A binder for this site on NADH dehydrogenase [ubiquinone] 1 alpha subcomplex subunit 5, from Anthophila, faced a chemically mixed surface. Aliphatic and aromatic side chains lay among charged ones on the target's helices and loops, so nonpolar surface had to be covered without leaving nearby charges deprived of both water and a partner. All structures and binding effects described here were computed, and would need confirming by experiment.

The target had the sequence: MAKVLKKTTGLTGLAVCEYPREKLRIIYDRILRVIVHFPKDYVYRKAVEDLAKERKNIIEQNEDVAVIEQKIGQGQIEEVIISAQGELSLIQDMLSQKPWENLMEQAPPNQWAWPPHK

The starting design, a helical minibinder of 94 residues, was: SEEEKRKLREKLRKEFRKKLEEALEESGGSAKEFKRKMEEALKEIFSSERFKEIYMAHKRTLEALFEQASPEELKELARILDFEVSHIINMVIN

In silico complex, binder last:
Amino acid sequence: MAKVLKKTTGLTGLAVCEYPREKLRIIYDRILRVIVHFPKDYVYRKAVEDLAKERKNIIEQNEDVAVIEQKIGQGQIEEVIISAQGELSLIQDMLSQKPWENLMEQAPPNQWAWPPHK
Amino acid sequence: SEEEKRKLREKLRKEFRKKLEEALEESGGSAKEFKRKMEEALKEIFSSERFKEIYMAHKRTLEALFEQASPEELKELARILDFEVSHIINMVIN
Repeated sequence: MAKVLKKTTGLTGLAVCEYPREKLRIIYDRILRVIVHFPKDYVYRKAVEDLAKERKNIIEQNEDVAVIEQKIGQGQIEEVIISAQGELSLIQDMLSQKPWENLMEQAPPNQWAWPPHK
Repeated sequence: SEEEKRKLREKLRKEFRKKLEEALEESGGSAKEFKRKMEEALKEIFSSERFKEIYMAHKRTLEALFEQASPEELKELARILDFEVSHIINMVIN
């Protein structure tokens, strides 16, 4: 029985998740499916892919939620789920607005000019 | 009211973007210094515990990039951070 292993998270406003490993796996799978629509050389895409793949591996290699929480290092798994849901929301919004298409051509004259003149 | 919320969101976005541009210029290409300045700016502009909580949950992806960023990548990190903060402002003030 892997339904609910604890009575409370001990955190105000954060309920215990009945199937946290499966829920987190599903969220990271969705993240990976959406992030492939980002440009291949977009630095955020690589960071997202690396993090999601690392965390999926941790979930797949460990059945014990406490071990998963320790290896991820971001608090209780319910907190990780909220963070992953928030990341997915951001990624979906970025895909809709495509911020990578508008950035460099609109830079302020003095604030985005990094290299010294030669 | 909805108008007051819209004006507050726009004010916070403008204020953050100004701090972002200042931090990028003042960091001199140092990702560590840029990160430090941006964390200070967020504390100064956003006192809400809810904003801080949501931001901290979202920024983990960016932490790996901060450790390795070249000056060119730092500009892209700044754009991603600007977008992320705007996204969170919309979530908190809706």

Each step applied one or more edits to the template, meaning the best binder design so far, and ranked the variant against it.

## Step 1: H58V

The H58V variant ranked lower than the starting design and was set aside. Histidine, on the binder's third helix, had rested against target G86 and hydrogen-bonded to its backbone. The valine variant could not be placed reliably, but a short, branched side chain with no polar group would be unable to keep that bond.

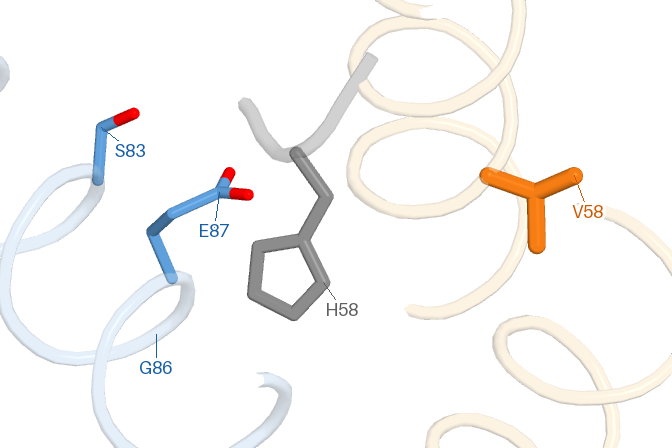
H58V overlaid on the template's pose near target S83, G86 and E87, with the old side chain in gray, the new one in orange and target residues in blue. These views use one predicted model apiece and draw its polar contacts as dashes; a bond that most other predictions lack is treated as absent in the text.

## Step 2: L65M

L65M was predicted to boost binding greatly, and the variant became the template. Leucine, on the third helix, had touched target V43 and A47, whereas methionine lay against V43 and Y44. Its flexible, unbranched chain may have fitted the aromatic ring better. Binder H58 also gained packing and a hydrogen bond with target E87, and binder R60 a bond to the backbone of target I72.

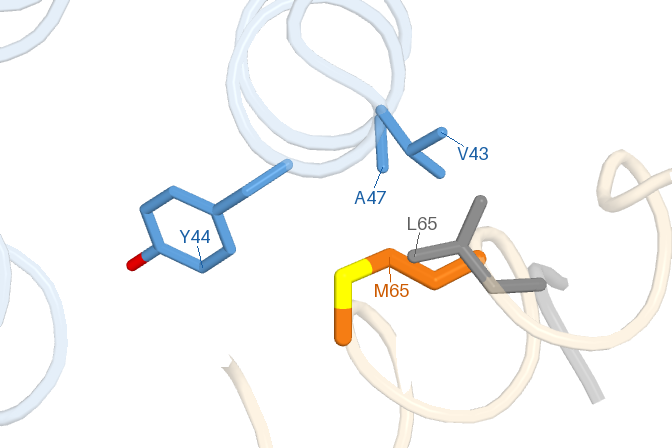
L65M beside target V43, Y44 and A47.

## Step 3: F83K

With F83K the design ranked far lower, and the edit was dropped. This phenylalanine on the fourth helix had nestled among target L90, D93, M94, Q97 and P99. No dependable binding mode emerged with lysine. Despite the acidic target D93 nearby, a slender charged chain was probably a poor substitute for a broad nonpolar ring.

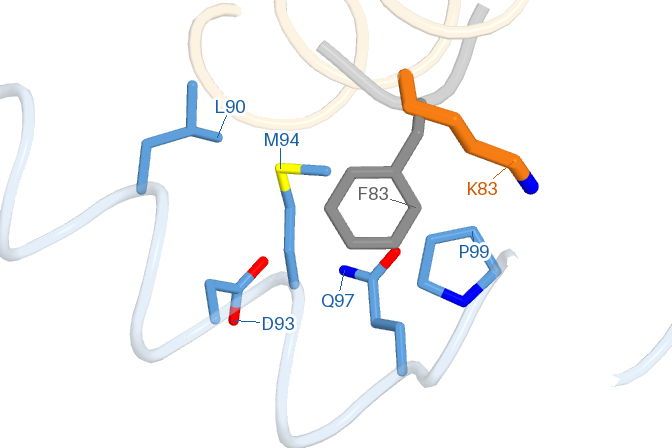
F83K among target L90, D93, M94, Q97 and P99.

## Step 4: H58N, E67D and F83E

Together, H58N, E67D and F83E were predicted to diminish binding sharply, so the template stood. Binder H58 had contacted target G86, E87 and L90, and binder F83 the patch around target M94, while binder E67 had no stable partner. The variant's placement was uncertain. Charge at binder position 83 was a plausible cause given step 3, although the edits' effects could not be separated.

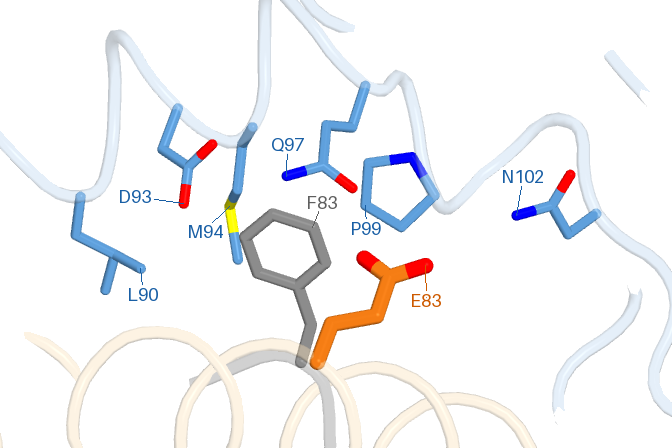
F83E superimposed on the template's pose, with target L90, D93, M94, Q97, P99 and N102.

## Step 5: E73Q

E73Q ranked higher and was carried forward. Glutamate, on the fourth helix, had packed against target V43; glutamine only grazed target D41 and V43, and binder L77 lost its packing against the same valine. The contacts alone did not explain the gain, though removing a negative charge near target D41 may have eased repulsion.

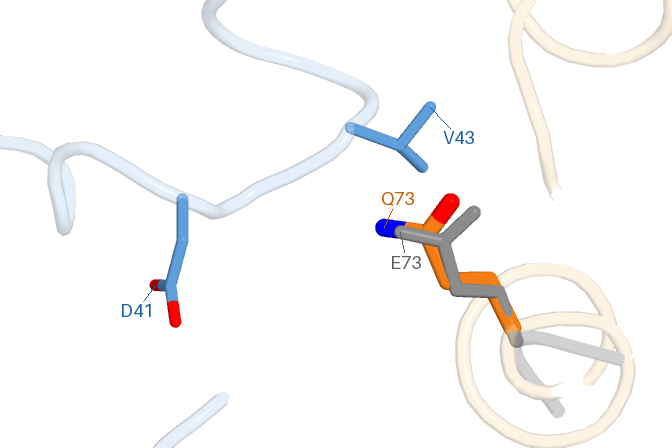
E73Q next to target D41 and V43.

## Step 6: R17F

A large drop in rank followed R17F, which was not retained. Arginine, on the first helix, had made no lasting contact with the target. Phenylalanine reached target W112, but binder Q68 lost its hydrogen bond to target D50. The new aromatic contact may have come at a cost to the fit elsewhere, though these changes hardly accounted for so large a drop.

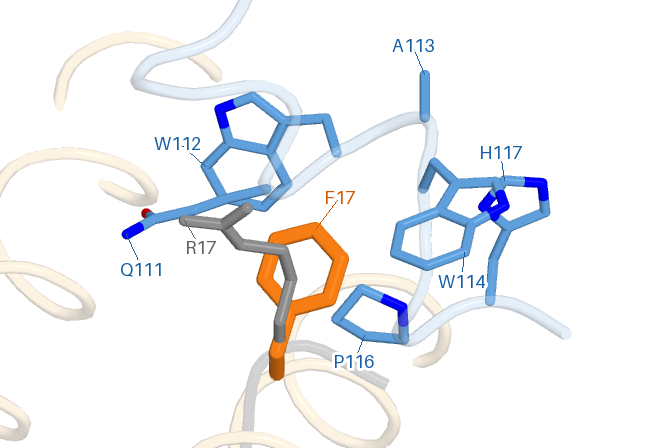
R17F with target Q111, W112, A113, W114, P116 and H117.

## Step 7: R60Q, K75W and E76F

The combination of R60Q, K75W and E76F ranked far lower and was discarded. Binder R60 had hydrogen-bonded to the backbone of target I72 and G73, despite lying near the like-charged target R55. Binder E76 had packed against target Y42 and V43 and bonded to the latter's backbone, while binder K75 had no regular partner. The variant lacked a reliable pose. Lost backbone bonds may have mattered, but no single edit could be blamed.

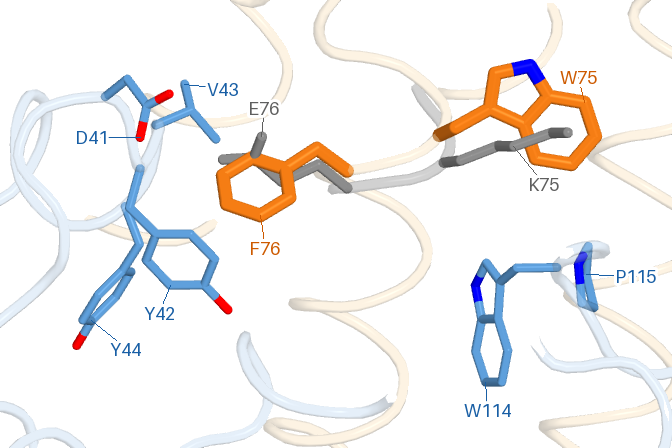
E76F and K75W laid onto the template's pose, with target D41, Y42, V43, Y44, W114 and P115.

## Step 8: L77R

L77R was predicted to diminish binding severely, and leucine stayed. That residue, on the fourth helix, had only brushed target V43, yet the arginine variant could not be positioned with confidence. A bulky charge may have been unwelcome beside the valine, or may have disturbed the binder's own helix packing.

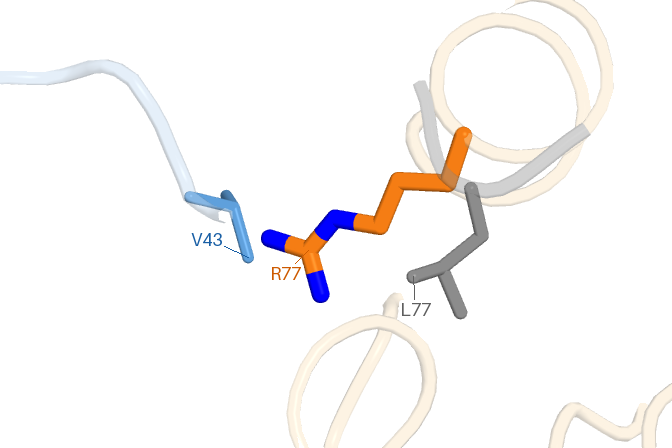
L77R near target V43.

## Step 9: K43E

K43E left the ranking essentially unchanged and was not adopted. Neither lysine nor glutamate at this position on the binder's second helix engaged the target steadily, which probably explained why even a charge reversal was tolerated.

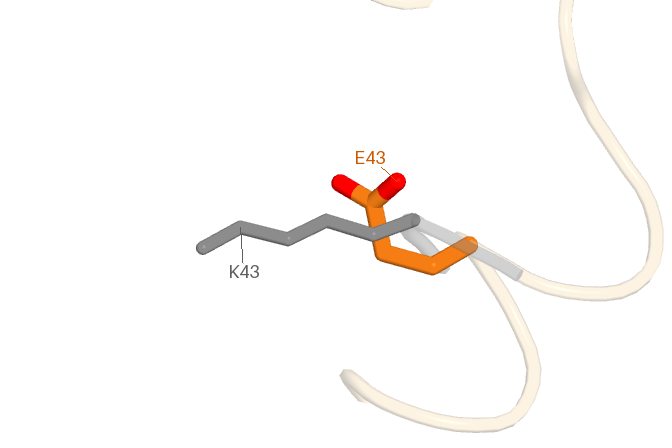
K43E, with no target residue close enough to be drawn.

## Step 10: A69M

The A69M variant ranked far below the template and was set aside. Alanine, in the loop between the third and fourth helices, had made only glancing contact with target V43. Methionine yielded no trustworthy model of the complex; one possibility was that the turn had too little room for a longer side chain.

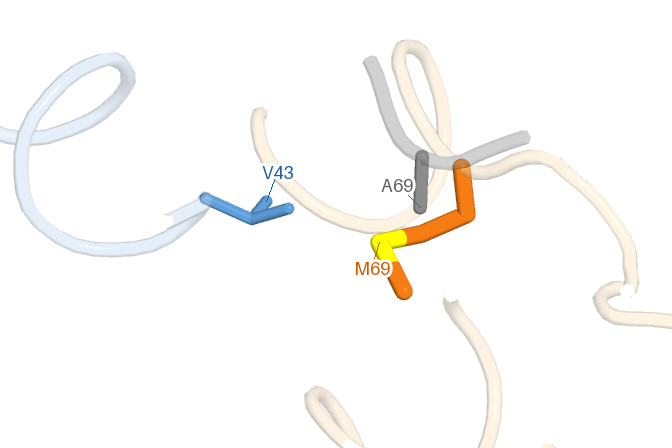
A69M beside target V43.

## Step 11: M56K, A57L and E84M

M56K, A57L and E84M were jointly predicted to boost binding, and all three entered the template. On the third helix, binder K56 gave up methionine's faint contact with target Q74. Binder L57 kept alanine's packing and backbone hydrogen bond with target S83 and also reached target I82. On the fourth helix, binder M84 lay against target L90, as glutamate had. Better nonpolar coverage of target I82 and L90 was a reasonable explanation, but no edit was tested alone.

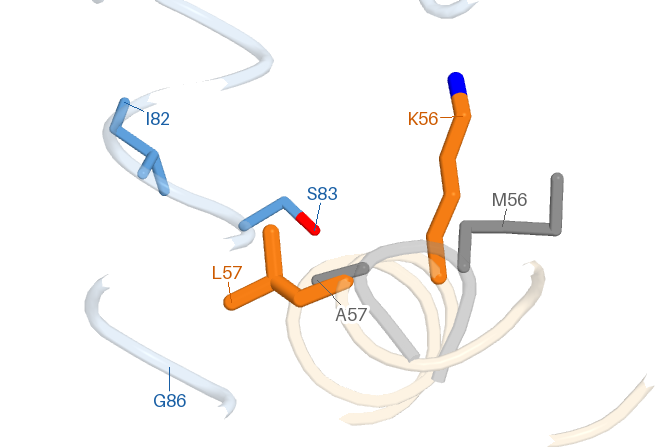
A57L and M56K with target I82, S83 and G86.

## Step 12: M65V

M65V ranked about level with the template, which kept methionine. Valine preserved the contacts with target V43 and Y44 and added A47. Binder Q68 replaced binder A64 against that alanine, and binder E21 lost contact with target W112. Both valine and methionine reached target Y44, unlike the original leucine, suggesting that this contact mattered more than side-chain length.

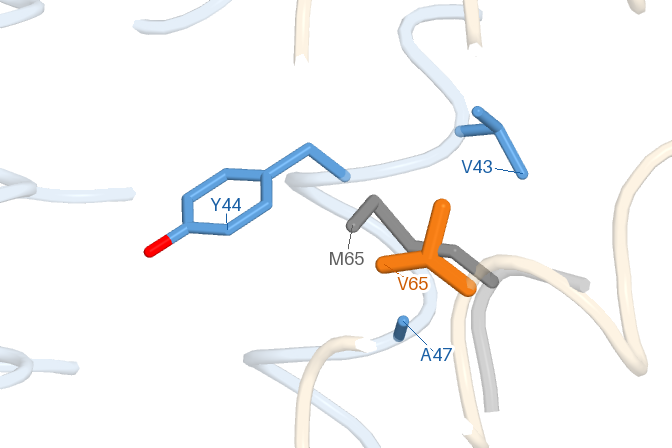
M65V alongside target V43, Y44 and A47.

## Step 13: M84Y

Predicted binding diminished with M84Y, so the template was unchanged. Tyrosine kept methionine's contact with target L90, added one with Y44 and hydrogen-bonded to E87, while binder Q68 gained contacts with target A47. These additions did not explain the lower rank. The rigid ring may have crowded the site, or burying its hydroxyl may have cost more than the bond repaid.

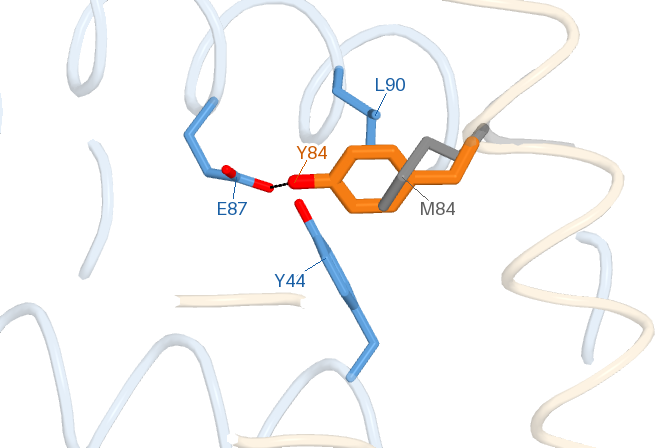
M84Y with target Y44, E87 and L90.

## Step 14: T61K

T61K ranked lower and was dropped. Threonine, on the third helix, had packed against target Y44 and E87 and hydrogen-bonded to the latter. Lysine kept the packing, reached target V48 and formed a salt bridge with E87. However, binder H58 lost its bond to that glutamate and its contact with target G86, and binder R60 came off target Q74. The longer chain appeared to gain its ion pair at its neighbours' expense.

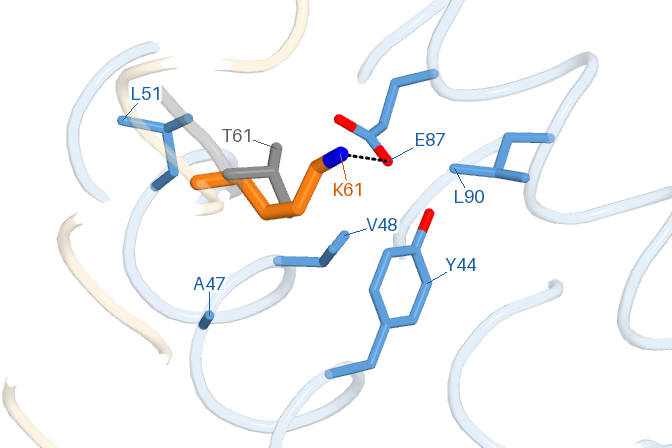
T61K amid target Y44, A47, V48, L51, E87 and L90.

## Step 15: R17F

Applied to the current template, R17F made little difference to the rank and was not kept. Here arginine had rested on target W112, whereas phenylalanine found no steady partner; the pose shifted, and binder E21 also left the tryptophan. The contrast with step 6 suggested that this edit's effect depended on the surrounding sequence and pose.

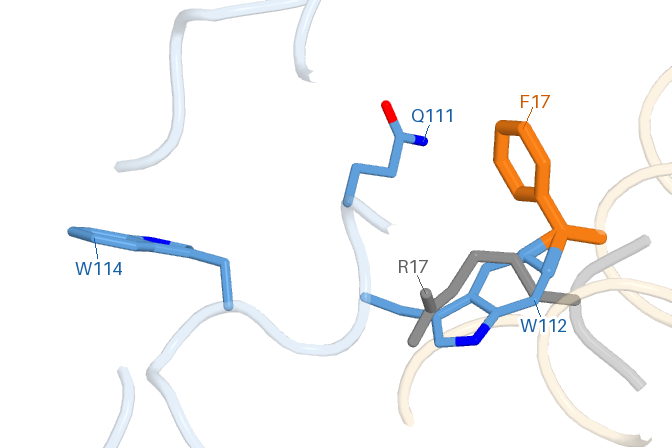
R17F near target Q111, W112 and W114.

## Step 16: L57V, M65L and I80K

The variant carrying L57V, M65L and I80K ranked far lower and was discarded. Binder L57 had covered target I82 and S83, binder M65 target V43 and Y44, and binder I80 target Y42 and Y44. No convincing bound arrangement remained. Reversing step 2, shortening binder residue 57 and placing a charge beside the tyrosines could each have contributed.

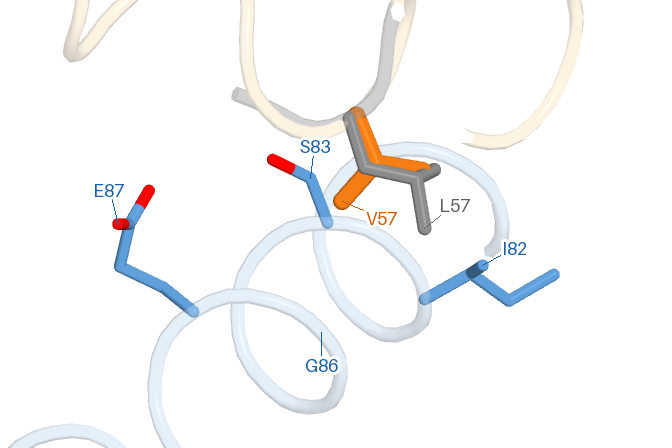
L57V overlaid on the template's pose, with target I82, S83, G86 and E87.

## Step 17: R17H

R17H was predicted to leave binding much as it was, and arginine remained. Histidine did not maintain arginine's contact with target W112, and binder E21 lost its own. As in step 15, these first-helix contacts seemed dispensable in this template.

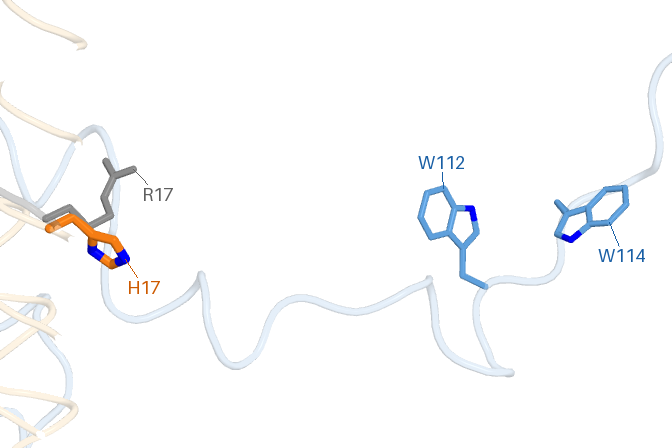
R17H with target W112 and W114.

## Step 18: R36K, H58Y and H87K

R36K, H58Y and H87K together ranked lower, and none was carried forward. Binder position 36 had no steady contact before or after. Binder Y58 still lay against target G86, E87 and L90, but hydrogen-bonded to the G86 backbone instead of E87. Binder K87 stayed on target S89 and L90, bonded to S89, and exchanged histidine's packing and hydrogen bond with target D93 for a salt bridge. Either histidine may have fitted better than its replacement, but the cause was not isolated.

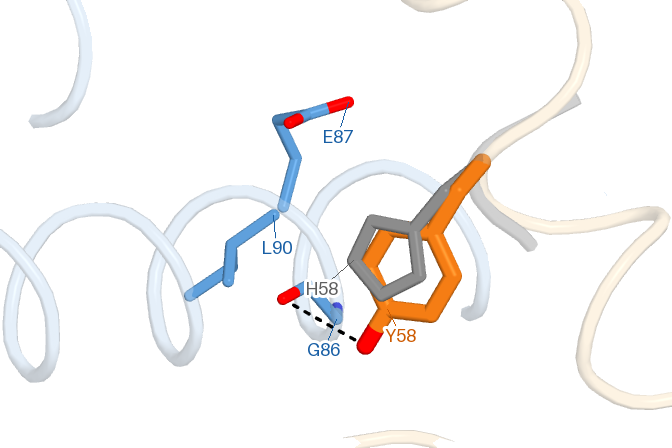
H58Y beside target G86, E87 and L90.

## Step 19: R79V

The rank held roughly steady with R79V, and the template was retained. Arginine, on the fourth helix, had hydrogen-bonded to the backbone of target P99 and touched L103. Valine packed against both, while binder E21 lost contact with target W112. Added nonpolar contact may have offset the missing bond.

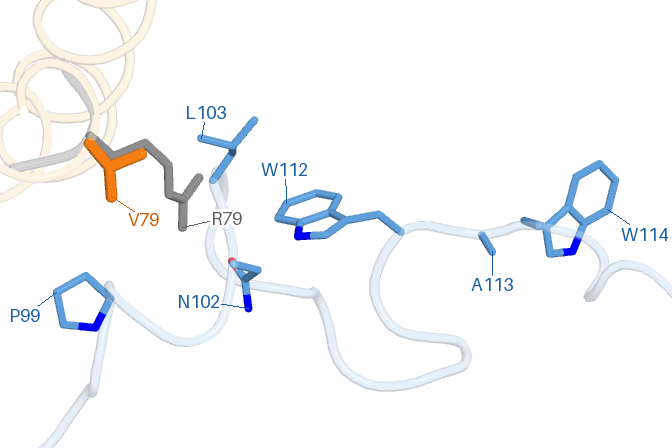
R79V with target P99, N102, L103, W112, A113 and W114.

## The final design and the target's preferences

The best design overall was the template from step 11. It carried M56K, A57L, L65M, E73Q and E84M, ranked far higher than the start, and had a confidently predicted interface.

Its sequence was: SEEEKRKLREKLRKEFRKKLEEALEESGGSAKEFKRKMEEALKEIFSSERFKEIYKLHKRTLEAMFEQASPEQLKELARILDFMVSHIINMVIN

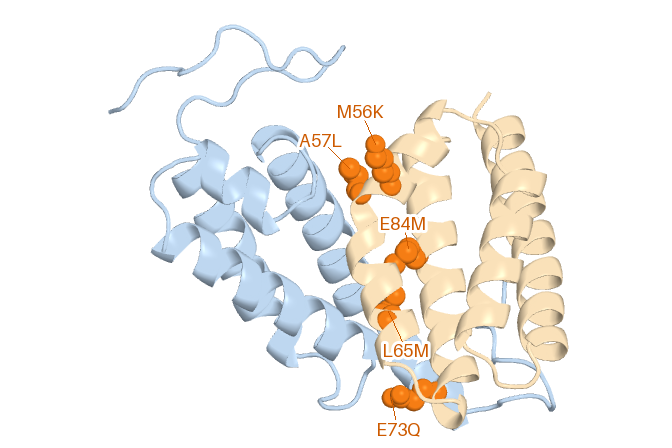
The final complex, with the target in pale blue, the binder in pale orange and side chains that differ from the start as orange spheres.

The predictions favored an interface carried by the binder's third and fourth helices. Its nonpolar part called for phenylalanine at binder position 83, against target L90, M94 and P99, and a side chain at binder position 65 that reached target Y44, as methionine and valine did. Binder I80 covered target Y42 and Y44. Leucine at binder position 57 and methionine at 84 were favored as a group with lysine at 56, and neutral glutamine was preferred to glutamate at 73.

Among the polar contacts, the predictions favored binder H58 and the compact T61, both hydrogen-bonded to target E87. Binder R60 and E76 bonded to the target's backbone and binder H87 to target D93, although the case for keeping these three rested on combined edits. Binder positions 43 and 79 tolerated the substitutions tried, and position 17 did so only in the later template.

The changes to avoid in the binder, by these predictions, were charge at position 83, arginine at 77, valine at 58, and larger side chains such as lysine at 61, methionine at 69 or tyrosine at 84. An added salt bridge or hydrogen bond did not by itself earn a higher rank.